# Side-chain substitutions in a minibinder against biotin carboxyl carrier protein

The target is biotin carboxyl carrier protein from Thermoanaerobacteraceae.

Target sequence: MKKFKVTVNGKIYNVEIEEIQENKTTKEVSEEKSPQVVLSEKVEQEIKKEEIKPKEEKEVRKPEGEKTITAPMPGTIVDVRVKEGDKVKRGDVIVILEAMKMENEIMAPENGTIVSVNVAKGDTVNRGDIIVTME

Starting binder: SMRIFIVRIEDFTLTVYALRFGDSVFLRMIPRDKDGNVEVRNFIIQTPEEELTEDIAIIAARVVNMIERRRRRRRRRRRRRRHHN

This is the structural model for those sequences.
């Protein structure tokens, strides 16, 4: 059990979070795959579809310390939520990526400022394609 | 392998499924209030293992905040329509 205080839009939330440990001693009901297992297999399948090595080393015109946010899997950009110059916080949505037949919100991993936006709505991307750069 | 977290915020309980692949984690969040499931959301974030729990807490709070804001806007619109009709 861990507790956090998180501020969102000026409101403070007290968050309690606990990781569930698997125990094998109590489940004997059904032999069918659980939804969690099906979801895990779908994610692994999408990741493994890309076997093409990156064929280009793009010279990136970014200073040291810039962070590159890349596509984690192949898919289509449904929406772009940022533009160059935007200030973002850790956890802000950068783009929405359609993959695994669902929409996945790609989040900023840290606070920073968007330097470049390398995708547009409707673009298809492969794992490793640069979506944005930030500093 | 897939990990499961239970997150409690306000009157919401979120079941969070997390699957790490490389530097990224896929998160599926299923918020539930007393009336049932609300809106399932999927996220991908690049995060080290030591920060994963904190990231889940941050994202879960943002999900709850968004649900609460949408409910406030819907209540205001319903009240205005009834007064004008």
């Amino acid at each position: 059990m861990k507790k956090f205080k998180v501020t969102v839009n000026g409101k403070i939330y007290n968050v309690e979070i606990e990781e569930i440990q698997e125990n094998k001693t109590t489940k004997e009901v059904s032999e069918e795959k659980s939804p969690q297992v099906v979801l895990s297999e779908k994610v692994e399948q999408e990741i493994k579809k890309e076997e093409i090595k990156p064929k280009e080393e793009k010279e990136v015109r970014k200073p040291e310390g810039e962070k590159t946010i890349t596509a984690p899997m192949p898919g289509t950009i449904v929406d772009v939520r940022v533009k160059e110059g935007d200030k973002v916080k850790r956890g802000d949505v950068i783009v929405i990526l359609e993959a695994m037949k669902m929409e996945n919100e790609i989040m900023a991993p840290e606070n920073g400022t968007i330097v470049s936006v390398n995708v547009a709505k409707g673009d298809t991307v492969n794992r490793g394609d640069i979506i944005v750069t930030m500093e | 392998s897939m990990r499961i977290f239970i997150v409690r915020i306000e009157d919401f309980t979120l079941t969070v499924y997390a699957l790490r692949f490389g530097d990224s984690v896929f998160l599926r969040m299923i918020p539930r209030d007393k009336d049932g499931n609300v809106e399932v959301r999927n996220f991908i974030i690049q995060t080290p293992e030591e920060e994963l729990t904190e990231d889940i807490a941050i994202i879960a709070a943002r999900v709850v905040n968004m649900i609460e804001r949408r409910r406030r806007r819907r209540r205001r619109r319903r009240r205005r329509r009834r007064h004008h009709n």

All structures and binding outcomes here are computed predictions, not measurements.

## 1. D55→S

Swap in D55→S and the binder ends up stronger in the prediction. This helix position gives up a salt bridge with target R90 and only grazes it as serine. The contacts do not explain the gain, though they suggest that this charge pair is dispensable. The variant becomes the incumbent, the best design so far.

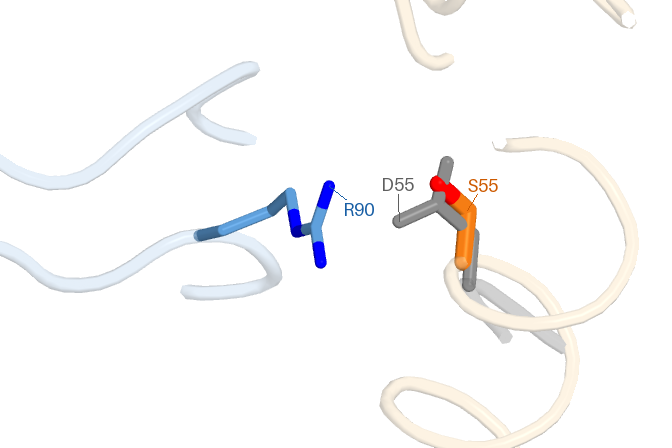
D55→S beside target R90, with the old side chain gray, the new one orange and target residues blue. The close-ups each come from a single predicted structure, whose polar contacts are dashed; the text follows the consensus of the predictions, so the two can differ.

## 2. R62→A

With R62→A, the binder is predicted to hold the target much more loosely. From the helix, arginine packs against target V8 and G91 and forms a salt bridge with D92, whereas alanine hardly reaches V8. Both length and positive charge probably matter here, so R62 stays.

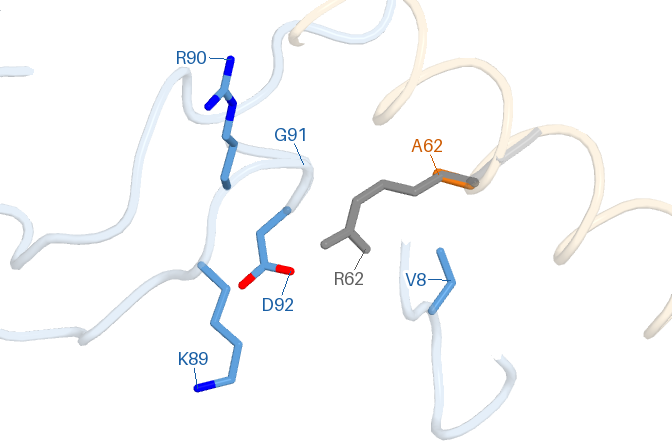
R62→A with target V8, G91 and D92.

## 3. I45→M + M66→R

For predicted binding, I45→M + M66→R is beneficial. On the fourth strand, M45 keeps isoleucine's contact with target M107 but loses P109 in this model. Helix position 66, previously without a steady partner, forms a salt bridge with target E105. That pairing is a plausible source of the gain, although neither substitution is tested alone. Both carry forward.

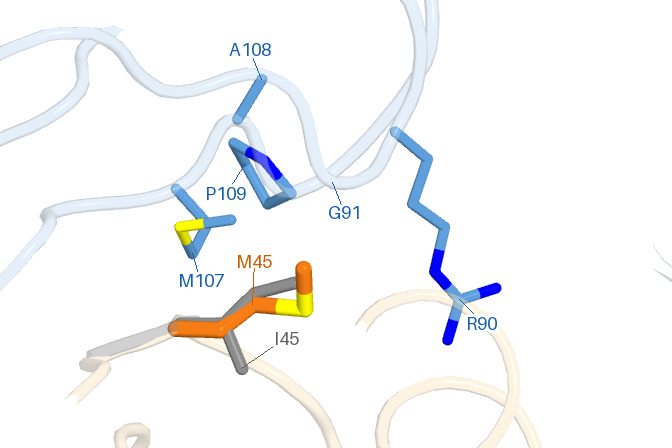
I45→M with target M107 and P109.

## 4. R28→H + I44→L + I56→M

The R28→H + I44→L + I56→M variant is predicted to bind about as well as the incumbent. H28 retains target L39 but loses the hydrogen bond to Q36. L44 preserves the backbone pairing and the packing on target P72, N104 and I106, adding M73, while M56 still touches I17. These hydrophobic exchanges appear tolerable, but none is kept.

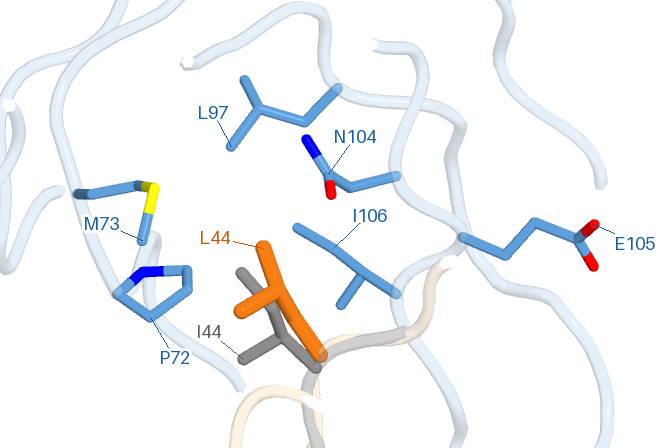
I44→L with target P72, M73, N104 and I106.

## 5. I4→T + L27→F + T53→Y

Swap in I4→T + L27→F + T53→Y and the model yields a stronger binder. T4 keeps the first strand's backbone hydrogen bond and packing with target I20, and position 27 has no steady target contact before or after. On the helix, tyrosine extends threonine's contacts with target K2 and F4 to I17. The broad ring may cover this largely hydrophobic patch better, though its contribution is not isolated. All three enter the incumbent.

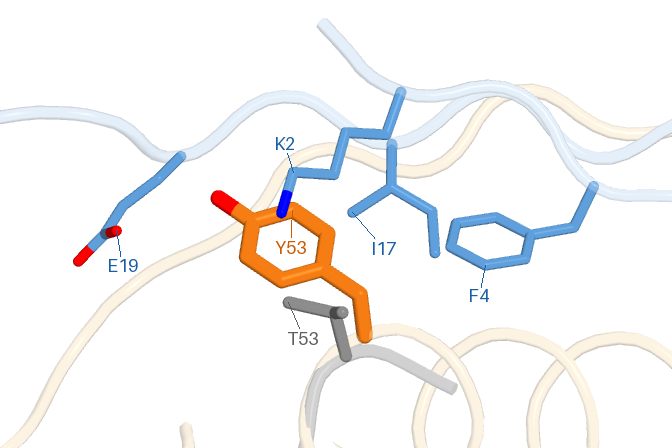
T53→Y with target K2, F4 and I17.

## 6. F43→P + Y53→K + A57→L

With F43→P + Y53→K + A57→L, modelled binding is much looser. Proline loses the packing on target E105 and M107 and lacks the backbone NH that a strand normally uses. K53 places a positive charge near target K2, while L57 adds I17 to alanine's contacts with F4 and V15. The binder also shifts on the target. Strand distortion, repulsion or crowding could each contribute, and the variant is dropped.

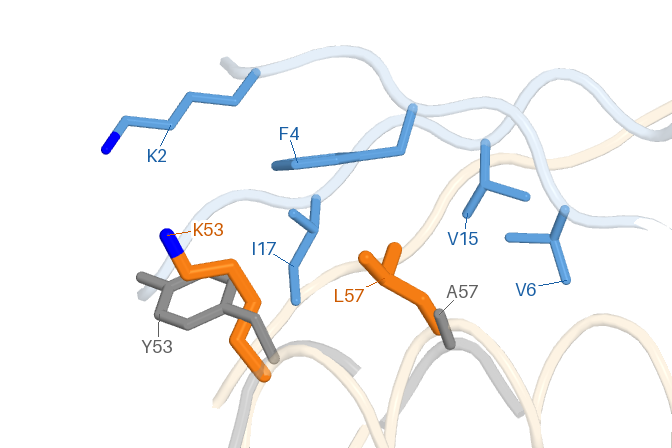
A57→L and Y53→K with target K2, F4, V15 and I17, the old binder overlaid on the new pose.

## 7. V7→T + E68→W

For computed binding, V7→T + E68→W makes little difference. Threonine, similar in shape to valine, still packs on target I17. W68 rests against target K11, replacing a salt bridge to it and a hydrogen bond to Y13. Either those polar contacts add little or the new packing compensates. The incumbent stands.

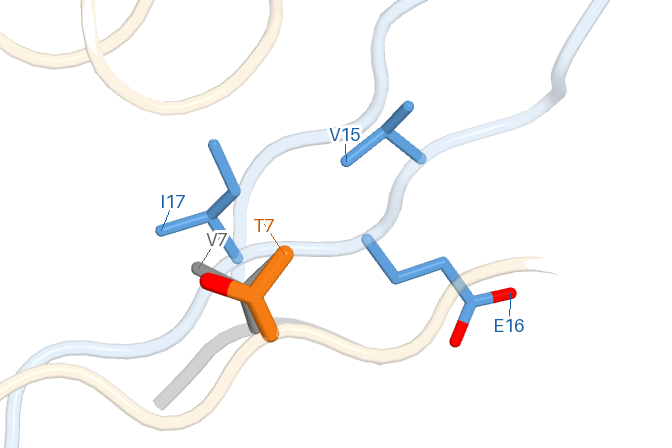
V7→T with target V15, E16 and I17.

## 8. R41→H

The R41→H variant is about as good a predicted binder as the incumbent. This fourth-strand position loses its salt bridge with target E105 and finds no steady replacement. The bridge seems expendable, perhaps because binder R66 also pairs with E105. Histidine is not adopted.

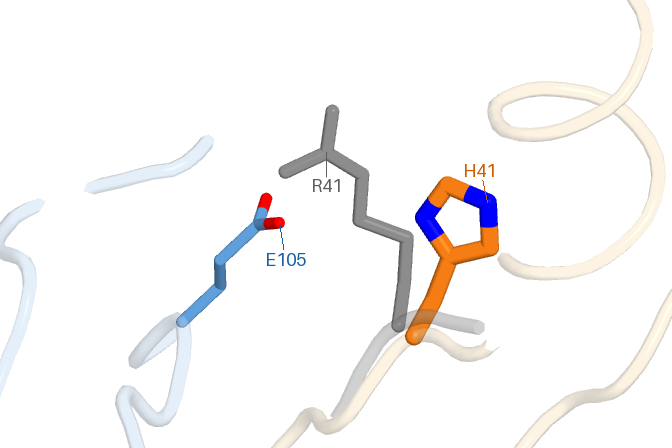
R41→H beside target E105.

## 9. V7→N + Q46→R + I58→L

Swap in V7→N + Q46→R + I58→L and predicted binding stays much like the incumbent's. N7 touches target V15 as well as I17. R46 keeps P109 and adds a hydrogen bond to the backbone of target T68, while L58 packs on R90 as isoleucine does. Extra contacts need not bring a net gain, and the incumbent remains.

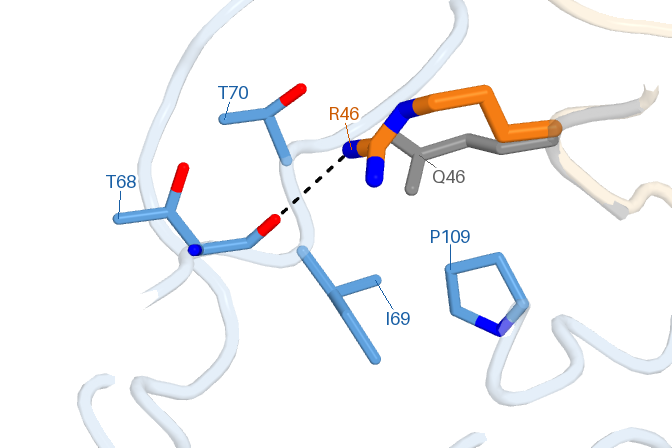
Q46→R with target T68 and P109.

## 10. N42→G + I56→M + R69→N

With N42→G + I56→M + R69→N, the binder is expected to bind far more loosely. Glycine keeps the backbone pairing with target E105 and adds E103, but loses asparagine's packing on N104. M56 still meets target I17, and position 69 still only brushes N9. Since M56 was tolerated in variant 4, suspicion falls mainly on glycine, whose flexibility may loosen the fourth strand. The variant is discarded.

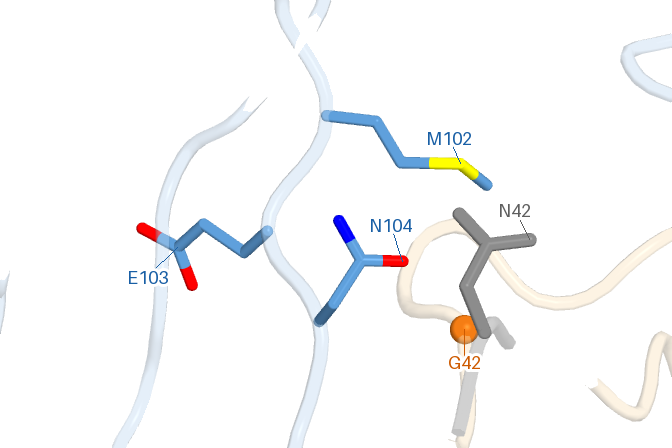
N42→G with target M102, E103 and N104.

## 11. F26→R + N42→L + F43→E

For predicted binding, F26→R + N42→L + F43→E is very harmful. On the third strand, R26 trades hydrophobic packing on target L39, M100 and M102 for a hydrogen bond to T70. L42 loses the backbone pairing with target E105, and E43 loses M107 while lying against the like-charged E105. Any of these could be costly, and none is retained.

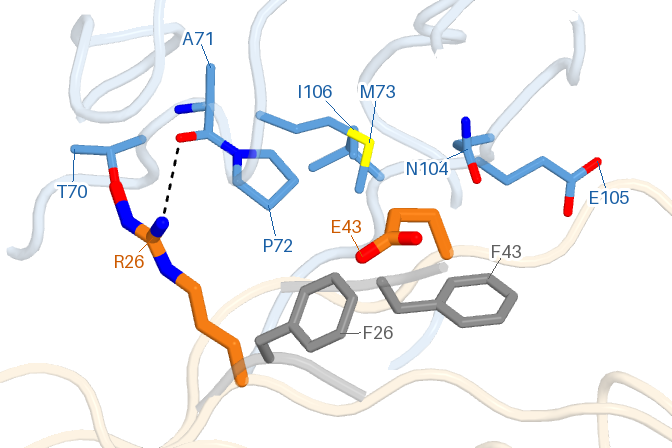
F26→R and F43→E with target T70, N104 and E105, the old binder overlaid on the new pose.

## 12. R69→L

The R69→L variant roughly matches the incumbent in predicted binding. Both side chains merely skim target N9, so this helix position appears peripheral and its charge unimportant. R69 stays.

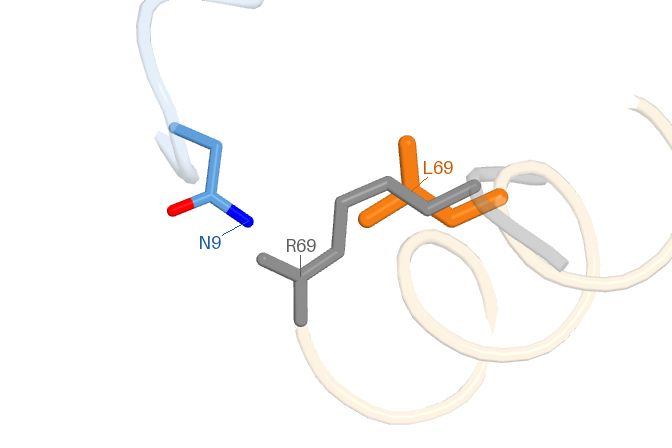
R69→L beside target N9.

## 13. R41→N + Y53→F

Swap in R41→N + Y53→F and the binder is modelled to bind about like the incumbent. N41 replaces the salt bridge to target E105 with a hydrogen bond and also packs on E103. F53 preserves the contacts with target K2, F4 and I17, suggesting that tyrosine's hydroxyl is not needed. Neither is carried forward.

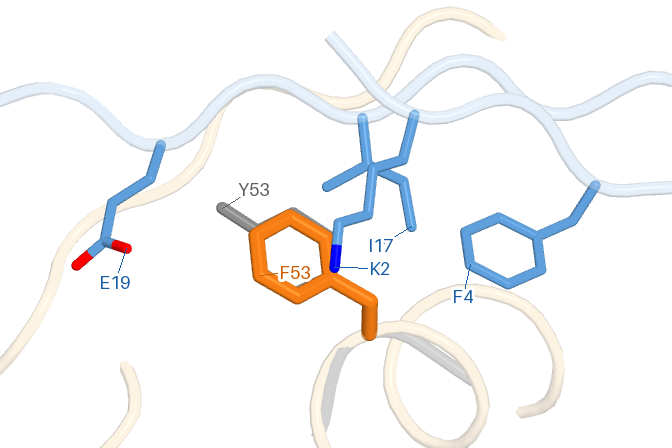
Y53→F with target K2, F4 and I17.

## 14. F43→V + R69→K

With F43→V + R69→K, the binder is predicted to bind much as before. Valine gives up target E105 but keeps M107, and lysine barely reaches N9. Proline and glutamate at position 43 both lost M107, so a hydrophobic residue that suits a strand may be what is needed here. The incumbent is unchanged.

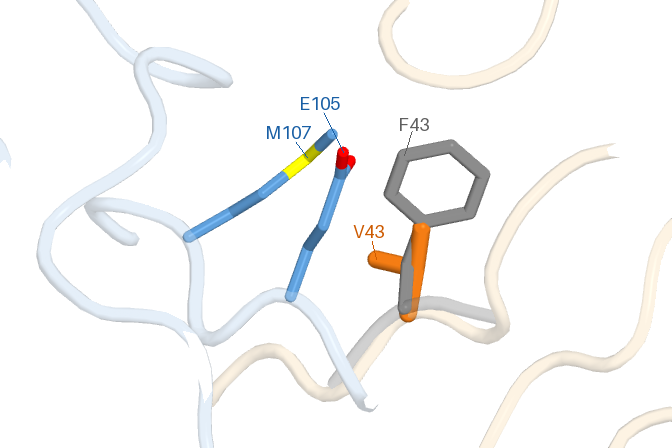
F43→V with target E105 and M107.

## 15. F26→Y + E51→P + I59→V

For modelled binding, F26→Y + E51→P + I59→V is strongly detrimental. Y26 loses target L39 and M100 and only grazes M102 and N104. P51 removes a loop salt bridge with target R90, while V59 still packs on M107. As in variant 11, added polarity at position 26 may suit the hydrophobic patch poorly, but the loop proline could also be responsible. The variant is set aside.

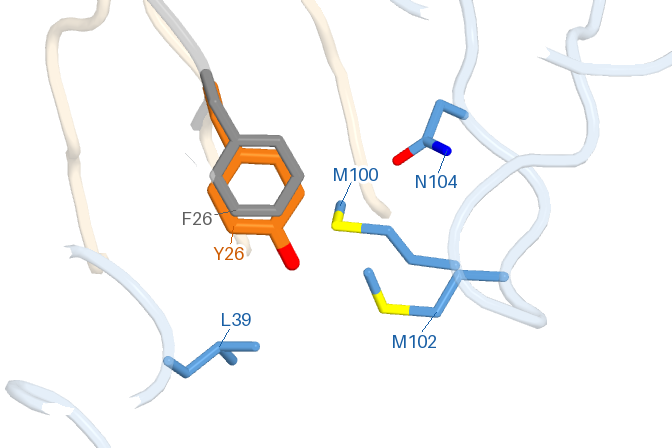
F26→Y with target L39, M100, M102 and N104.

## 16. I56→K + A61→W

The I56→K + A61→W variant is a far worse predicted binder than the incumbent. K56 still touches target I17 but brings charge to a hydrophobic contact. Alanine 61 sits against target V6 and Y13, whereas tryptophan moves from V6 to V8 and hydrogen bonds to Y13. Binder I9 also loses Y13, hinting that the large ring disturbs nearby packing. Neither substitution is kept.

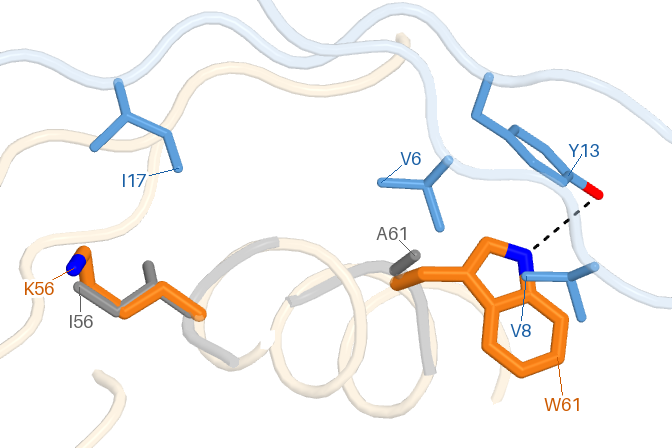
A61→W and I56→K with target V6, V8, Y13 and I17.

## 17. R3→T + N42→T + A61→L

Swap in R3→T + N42→T + A61→L and the predicted binder ends up much weaker. T3 touches target E19 but loses the salt bridge. T42 keeps the pairing with target E105 and hydrogen bonds to N104 and the E103 backbone. L61 retains target V6 and Y13, yet binder I9 again loses Y13. Crowding at position 61 would fit both this variant and the previous one, although the other substitutions may contribute. The incumbent holds.

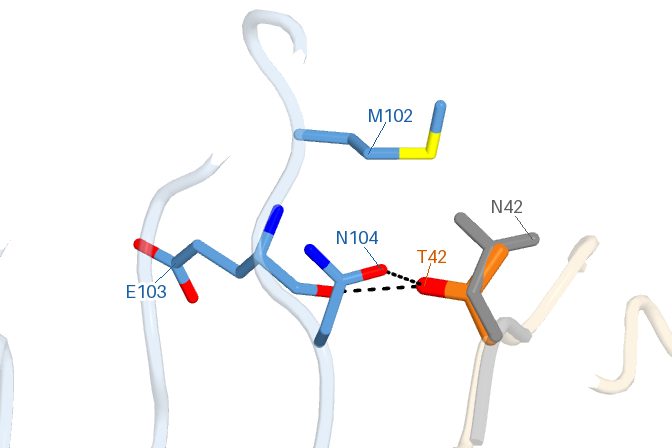
N42→T with target M102, E103 and N104.

## The resulting design

The best design is variant 5, carrying I4→T + L27→F + I45→M + T53→Y + D55→S + M66→R. It is predicted to bind far better than the start, with a confidently modelled interface.

Final binder: SMRTFIVRIEDFTLTVYALRFGDSVFFRMIPRDKDGNVEVRNFIMQTPEEELYESIAIIAARVVNRIERRRRRRRRRRRRRRHHN

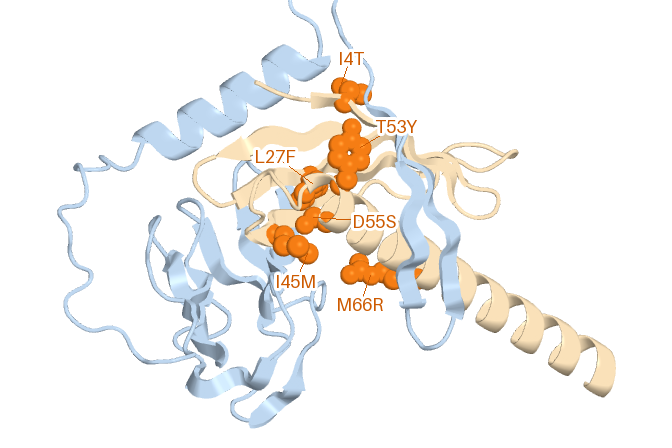
The final complex, with the target pale blue, the binder pale orange and side chains that differ from the start as orange spheres.

## What the target wants

The predictions favor a binder that pairs backbones at two sites: binder positions 4, 6 and 8 with target I20, E18 and E16, and positions 42 and 44 with target E105 and M107. The best-supported side chain is binder R62, long and positive beside target V8 and D92. Arginine at 66, facing target E105, also accompanies a gain. Salt bridges are not equally valuable, however: the one from binder 41 is optional, and serine is preferred to aspartate at 55.

Evidence from combined substitutions is less certain. It favors phenylalanine at 26 against target L39, M100 and M102, asparagine at 42, and a hydrophobic residue at 43 against target M107. On the helix, it favors an aromatic ring at 53 over target F4 and I17, a hydrophobic residue at 56, and small alanines at 57 and 61. Positions 7, 68 and 69 appear more permissive.

The predictions argue against truncating R62 and, more tentatively, against glycine or proline in the fourth strand, polar groups at 26, bulk at 61, and like charges beside target K2 or E105.